User: The target is a PTS sugar transporter subunit IIB from Bacillales: MKTILVVCSSGLGTSLMIRLHLTSILQEIGLKAHVEQSDSSSIDLYNADLIIGARQIVAALDIAPDIERIALDSLTDKEHLRERLLASSWFQQGMGNGVDNP

The starting binder is a nanobody: QVQLVESGGGVVQPGRSLRLSCAASGSISRVLMMGWYRQAPGKQRELVASILGSSGITNYADSVKGRFTISRDNSKNTMYLQMNSLKPEDTAVYYCYALVLEKLSAGGEKMYAYWGQGTQVTVSS

Backbone model:
């Protein structure tokens, strides 16, 4: 099961909003993933397959270059998060495993 | 429901070009993404290109970057794949697809993938 890490410099309502929207989007897709939260200093504690957060935070992370990052320009816009996730290599490479035919 | 029909495949020599078309019909108001996959004999189906429905952001497989271009004509509900500098490795059945967000009768929304029938592209000298 894939691990998605939400990285936020403040751990309050913003990270909760991202995680709630992300959980809803994963349900829309029909994919299961572990969604975890971390500040930028604790990222090494996770074995993340995908990292999501505000553009400025994500761009500054010192992490392995093969771990994909999704930079958000709005932390509260669910449509923005959905578009960024669908455009990701993580989703594109997994296409067909979790998205149902009608 | 959404129906997708591909056209434009054929047999061509290496270095030549083809343009694939994918016409969408039906309930297309919430098409989130469209794109192309291909499957060569004995291989798994692989992503070729995709285009987001609202933003138009495109993605390409590394093997086709710089040679293939995906585009969409919203006035005709048609997506295109321009394939230049074709190589024998591009030989495959090409499938268009669409991701559509649909409302469920019980509430909530679910994303469905719709697939076309496929069109054969053969690159042979």
């Amino acid at each position: 099961m894939k691990t998605i890490l939400v990285v936020c410099s403040s751990g309050l309502g913003t990270s909760l909003m991202i995680r709630l929207h992300l959980t809803s989007i994963l349900q829309e897709i029909g994919l299961k993933a572990h969604v975890e939260q971390s500040d930028s200093s604790s990222i090494d504690l996770y074995n993340a397959d995908l990292i999501i957060g505000a553009r400025q935070i994500v761009a500054a992370l010192d992490i392995a270059p093969d771990i994909e990052r999704i930079a958000l320009d709005s932390l509260t816009d669910k449509e923005h998060l959905r578009e960024r996730l669908l455009a990701s290599s993580w989703f594109q490479q997994g296409m067909g495993n979790g998205v149902d035919n009608p | 429901q959404v129906q997708l029909v591909e056209s434009g495949g054929g047999v061509v020599q290496p270095g030549r070009s083809l343009r694939l078309s994918c016409a969408a019909s039906g309930s297309i108001s919430r098409v989130l993404m469209m794109g192309w996959y291909r499957q060569a004999p004995g291989k798994q189906r692989e992503l070729v290109a995709s285009i987001l429905g609202s933003s138009g952001i495109t993605n390409y497989a590394d093997s086709v970057k710089g040679r293939f271009t995906i585009s969409r004509d919203n006035s005709k509900n048609t997506m295109y794949l321009q394939m230049n500098s074709l190589k024998p490795e591009d030989t495959a059945v090409y499938y268009c697809y669409a991701l559509v967000l649909e409302k469920l009768s019980a509430g909530g929304e679910k994303m469905y993938a719709y697939w076309g029938q496929g069109t054969q592209v053969t690159v042979s000298s």

Where do they meet?

Reply: The nanobody's three CDR loops and some framework residues cover a largely helical surface. The target offers acidic Glu28, Glu79 and Glu83, hydrophobic Ile29, Leu86 and Phe91, polar Gln92, and a loop from Val99 to Pro102. Numbering is sequential along each chain, without an antibody scheme. All structures and changes in binding here come from computer predictions, not laboratory measurements.

User: What do R30K and M111N do to the nanobody?

Reply: Predicted binding is reduced. In CDR1, Arg30 forms a salt bridge with the target's Glu79, while CDR3's Met111 packs against target Ile29 and Leu86. Polar asparagine may suit that greasy patch poorly, but the variant has no reliable pose to check. The starting design remains the running best.

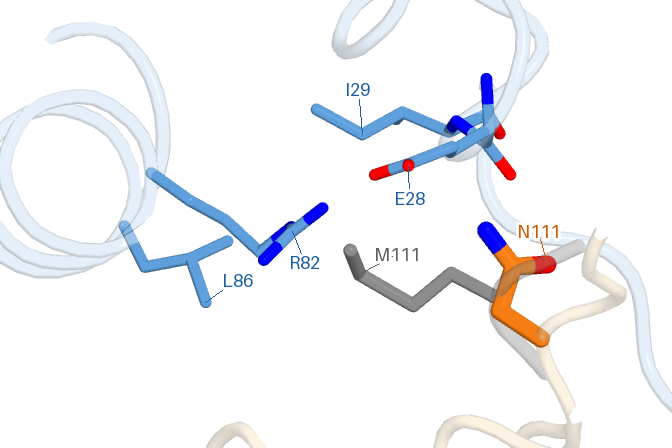
M111N overlaid on the earlier pose near target Glu28, Ile29 and Leu86, with the old side chain gray, the new orange and target residues blue. Each close-up shows one of several predicted models, with close polar atoms joined by dashes; only those that persist from model to model count as bonds in the text.

User: How about L32R with S55R?

Reply: This design underperforms in silico and is dropped. CDR1's Leu32 rests on target Arg82 and Leu86, while CDR2's Ser55 grazes target Glu83. The new pose is uncertain, but arginine at 32 could be repelled by the target's arginine.

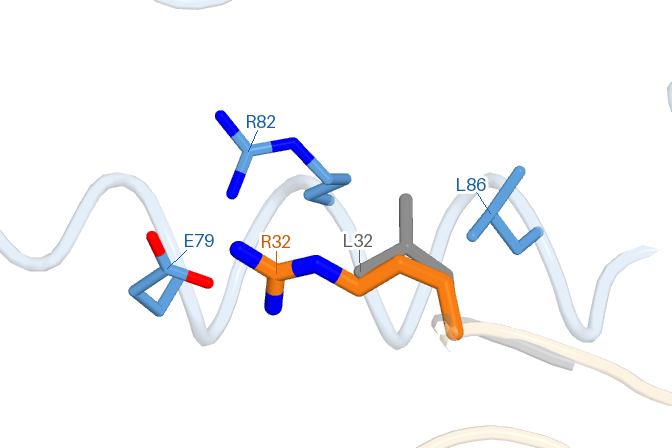
L32R overlaid on the earlier pose near target Glu79, Arg82 and Leu86.

User: And S54A with Y114R?

Reply: The pair is predicted to be very damaging. Alanine lacks the hydroxyl that CDR2's Ser54 offers target Glu83, and arginine removes the CDR3 ring lying against target Pro102. Either loss could matter; no dependable pose emerges.

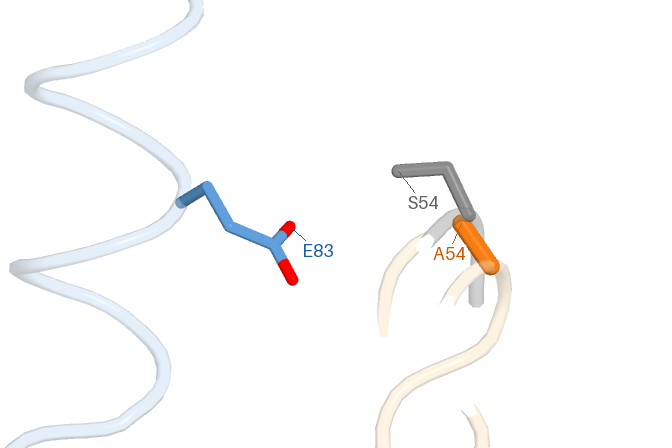
S54A beside target Glu83.

User: What about E109H, K110H and M111K in CDR3?

Reply: The design is predicted to bind far more weakly. Removing Glu109 might ease repulsion from target Glu28, but Lys110's salt bridge to target Asp100 is probably lost, and a charge replaces hydrophobic Met111. With the placement unresolved, these remain inferences.

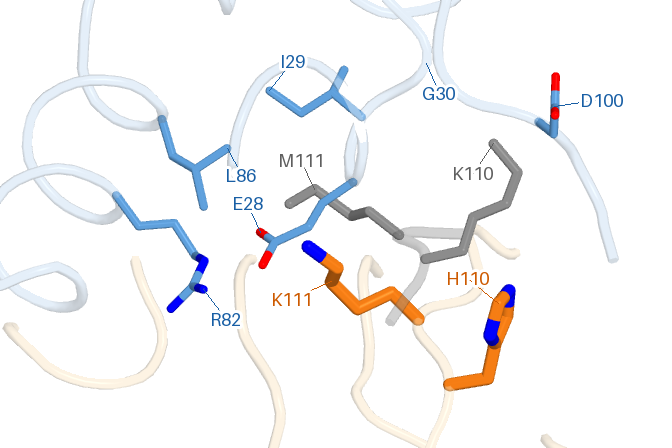
M111K and K110H overlaid on the earlier pose near target Glu28, Ile29, Leu86 and Asp100.

User: What happens with S55E and A113R?

Reply: Predicted binding improves, making this the running best. In CDR3, Arg113 keeps alanine's backbone hydrogen bond to target Asp100 and trades packing on target Val99 for a hydrogen bond to the target's Gly96 backbone. Glu55 packs against target Glu83 despite their like charges. Elsewhere, the binder's Asn59 gains a hydrogen bond to target Gln92. The added contacts may explain the gain, though neither mutation is tested alone.

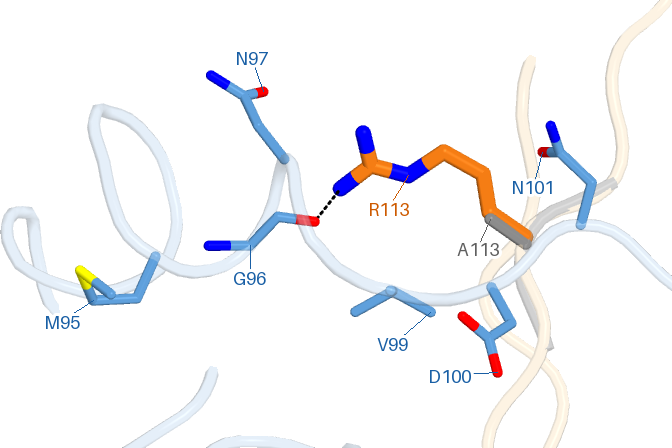
A113R among target Gly96, Val99 and Asp100.

User: Suppose L99P and K110T are added?

Reply: Predicted binding falls sharply, and no trustworthy pose remains. CDR3's Leu99 packs on target Phe91, and proline could distort its backbone. Threonine cannot replace Lys110's salt bridge to target Asp100.

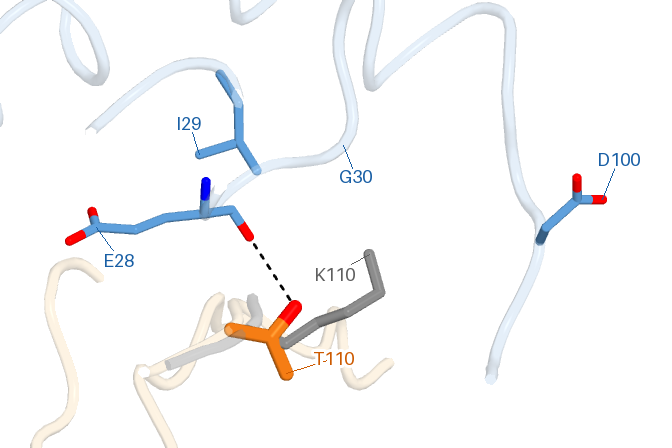
K110T near target Glu28, Ile29 and Asp100.

User: What about S50K and I57L in CDR2?

Reply: They underperform badly in silico. Ser50 hydrogen-bonds to target Gln92, whereas Ile57 only brushes target Arg84. A long, charged lysine may not fit in serine's place, though the pose is too uncertain to tell.

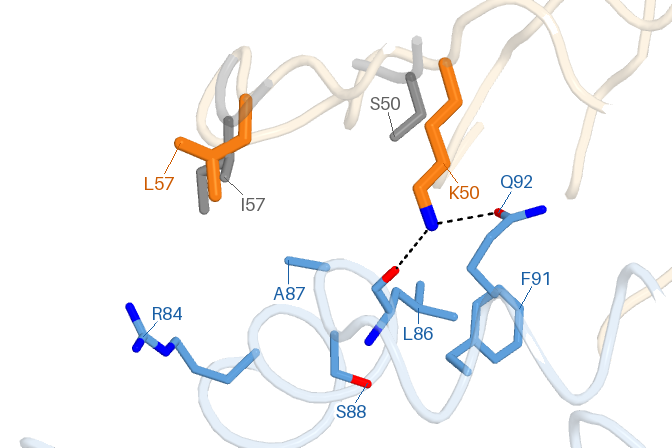
S50K and I57L near target Arg84, Ala87 and Gln92.

User: And R113F with Y114H?

Reply: Much weaker binding is predicted, without a reliable pose. Phenylalanine cannot make Arg113's side-chain hydrogen bond to target Gly96, and histidine may cover target Pro102 less well than tyrosine.

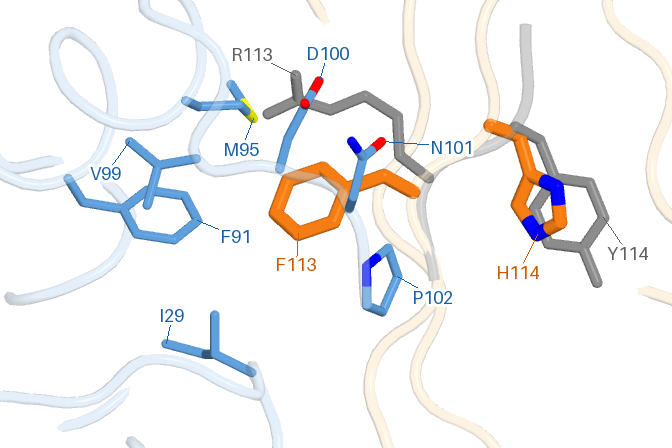
R113F and Y114H near target Val99, Asp100 and Pro102.

User: How do K103P, M111A and R113I fare?

Reply: Together they are predicted to be damaging, so they are left out. CDR3 position 103 has no lasting target contact either way. Ala111 keeps the backbone hydrogen bond to target Glu28 and still touches target Ile29, but no longer reaches target Leu86 or Val99. Ile113 packs on target Val99 and Asn101 instead of bonding to target Gly96. Reduced hydrophobic coverage at 111 is one plausible cause.

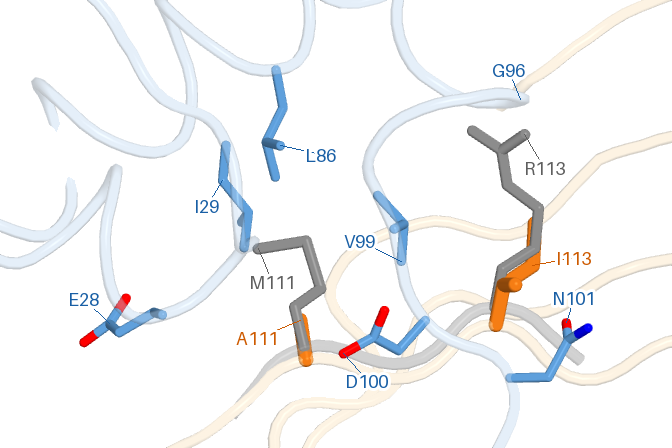
M111A and R113I near target Ile29, Leu86, Val99 and Asn101.

User: What do G53K and S54R do?

Reply: The design is predicted to bind more tightly and becomes the running best. Where Ser54 hydrogen-bonds to target Glu83, Arg54 does so through its backbone, packs on target Glu79 and Glu83, and forms a salt bridge with target Asp77. A long, positive side chain seems well suited to this acidic cluster. Lys53 only grazes target Glu83, though its contribution cannot be separated.

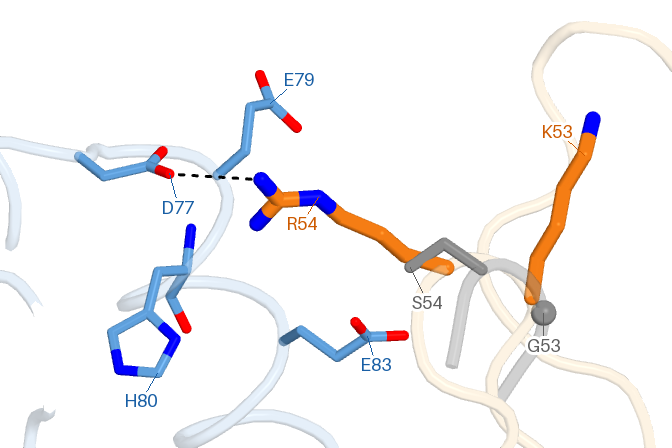
S54R and G53K beside target Asp77, Glu79 and Glu83.

User: What about M33Y with E55H?

Reply: Predicted binding is greatly reduced. CDR1's Met33 packs on target Phe91, where a rigid tyrosine might be crowded. Glu55 now has a salt bridge to target Arg84, which histidine cannot reproduce. The variant's own contacts are uncertain.

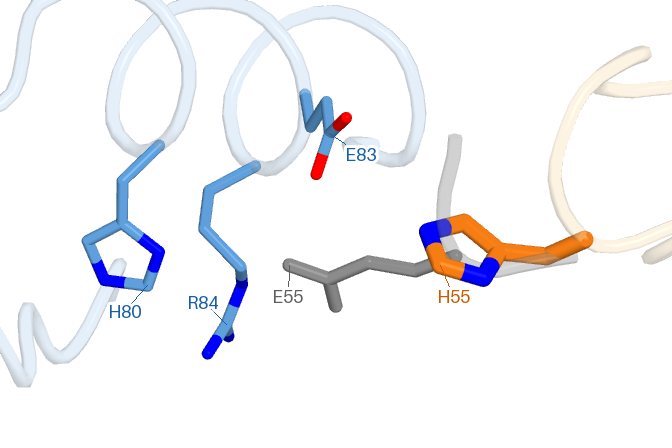
E55H beside target His80, Glu83 and Arg84.

User: And R54Q with E55Q?

Reply: This pair is predicted to be highly damaging. The neutral glutamines lose the salt bridges to target Asp77 and Arg84 and both backbone hydrogen bonds to target Glu83. The binder's Ile57 also leaves target Ala87. Polarity alone seems insufficient to anchor this loop.

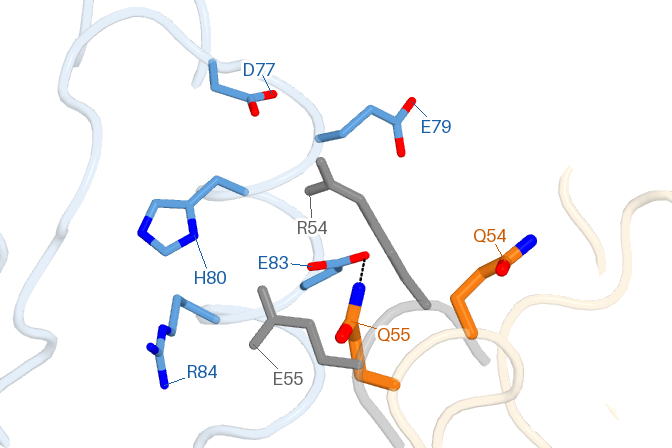
R54Q and E55Q near target Asp77, Glu83 and Arg84.

User: How about S50A with L52F?

Reply: Weaker binding is predicted. Ala50 loses the hydrogen bond to target Gln92. In CDR2, Phe52 touches the same target residues as leucine, Glu83, Leu86 and Ala87, while the binder's Met33 loses target Phe91. The missing hydroxyl or the extra bulk could be responsible.

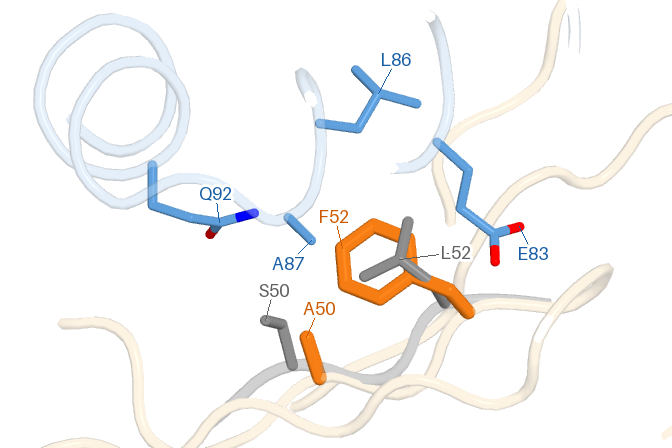
L52F and S50A near target Glu83, Leu86, Ala87 and Gln92.

User: What of R54K with L99F?

Reply: The design underperforms the running best in silico. Lys54 pairs with target Glu79 instead of Asp77 and loses the backbone bond to target Glu83. Phe99 keeps target Phe91 but exchanges target Leu86 and Val99 for Met95. Positive charge alone may not replace arginine's geometry, although the second mutation clouds that reading.

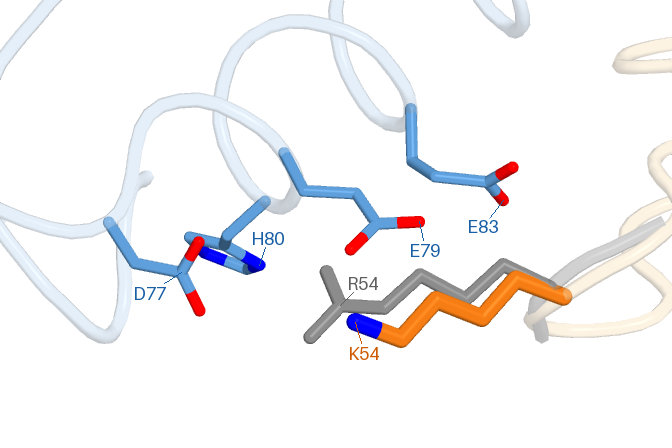
R54K near target Asp77, Glu79 and Glu83.

User: And L52K, E109W and Y112H?

Reply: Predicted binding drops steeply, with no dependable pose. Lysine brings charge into Leu52's partly hydrophobic surroundings, and histidine shrinks the CDR3 ring resting on target Asp100 and Pro102. Any relief from removing Glu109's charge near target Glu28 is not apparent.

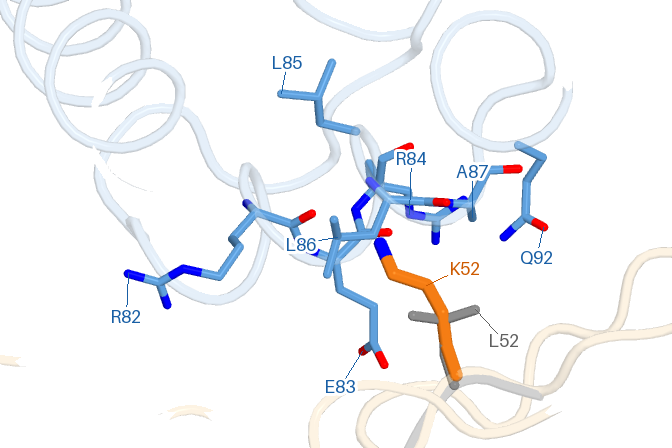
L52K overlaid on the earlier pose near target Glu83, Leu86 and Ala87.

User: What happens with E55S and R113K?

Reply: They are predicted to be tolerated, with essentially no change, so the running best stays. Ser55 gives up the salt bridge to target Arg84 but hydrogen-bonds to target Glu83 through both side chain and backbone. Lys113 bonds to the target's Gly96 backbone, whereas Arg113 by now uses that of Met95. These replacement bonds may offset the losses.

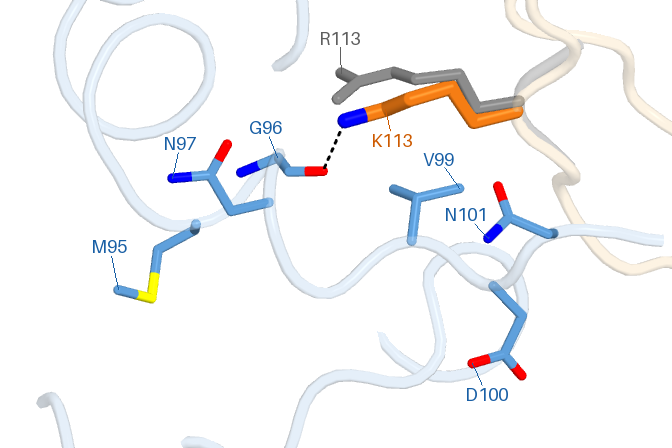
R113K among target Met95, Gly96, Val99 and Asp100.

User: How do L52T, L99Y and R113L fare?

Reply: This design outperforms the running best in silico and replaces it. Thr52 gives up packing on target Leu86 and Ala87 but hydrogen-bonds to target Glu83, and the binder's Met33 now reaches target Leu86. Tyr99 keeps target Phe91 and Val99, losing Leu86. Leu113 retains only the backbone bond to target Asp100. Threonine's new bond may help, but the contacts do not clearly explain the gain.

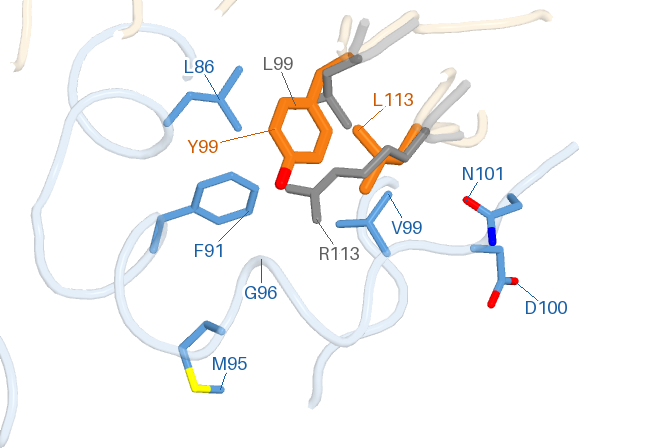
R113L and L99Y near target Phe91, Val99 and Asp100.

User: And E55S, M111A and L113I?

Reply: Far weaker binding is predicted. Ser55 loses glutamate's links to target His80 and Arg84, and Ala111 again falls short of target Leu86 and Val99. Ile113 touches target Val99 but loses the backbone bond to target Asp100, while the binder's Tyr112 and Tyr114 shed contacts with the same loop. Since E55S is tolerated alongside R113K, suspicion falls more on the CDR3 mutations.

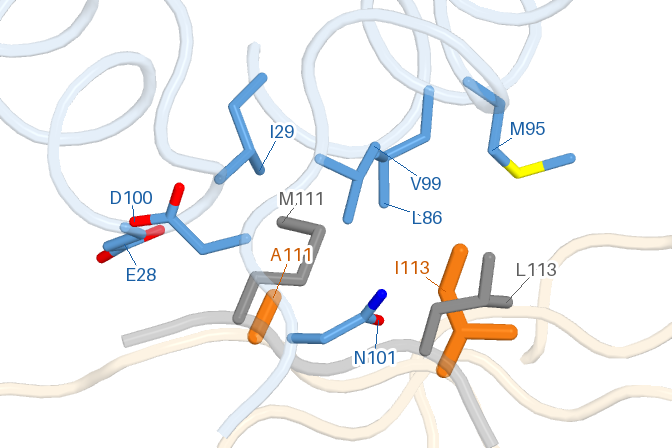
M111A and L113I near target Ile29, Leu86, Val99 and Asp100.

User: Which design is best overall?

Reply: The one carrying L52T, G53K, S54R, S55E, L99Y and A113L relative to the start. It is predicted to bind far more tightly than the starting nanobody, with a confidently modelled interface: QVQLVESGGGVVQPGRSLRLSCAASGSISRVLMMGWYRQAPGKQRELVASITKREGITNYADSVKGRFTISRDNSKNTMYLQMNSLKPEDTAVYYCYAYVLEKLSAGGEKMYLYWGQGTQVTVSS

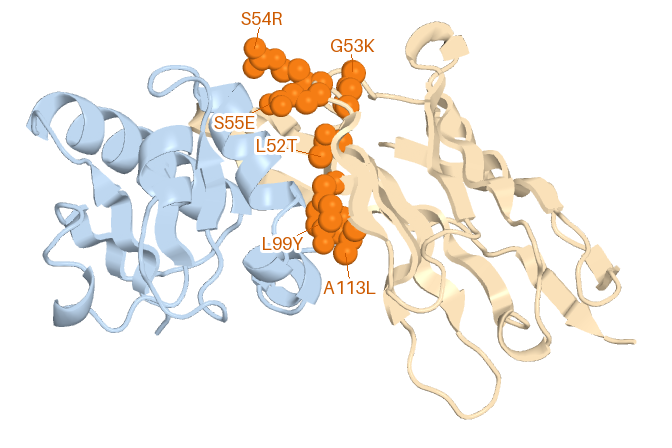
The final complex, with the target pale blue, the binder pale orange and side chains that differ from the start as orange spheres.

User: What does this target want from a binder?

Reply: The predictions favor a polar CDR2: arginine at 54 for target Asp77 and Glu79, threonine at 52 for target Glu83, and serine at 50 for target Gln92. Glutamate at 55 reaches target His80 and Arg84, though serine can be tolerated.

They also favor hydrophobic Leu32, Met33, Tyr99 and Met111 over the target's Ile29, Leu86, Phe91 and Val99. Binder Arg30 and Lys110 supply salt bridges to target Glu79 and Asp100, and tyrosines at 112 and 114 cover target Pro102. Position 113 accepts arginine, lysine or leucine, each keeping the backbone bond to target Asp100.

They argue against shortening or charging Met111, putting positive charge at 32, 50 or 52, neutralizing 54 and 55 together, and replacing Lys110, Tyr112 or Tyr114. Every design combines mutations, so each single-position preference remains an inference.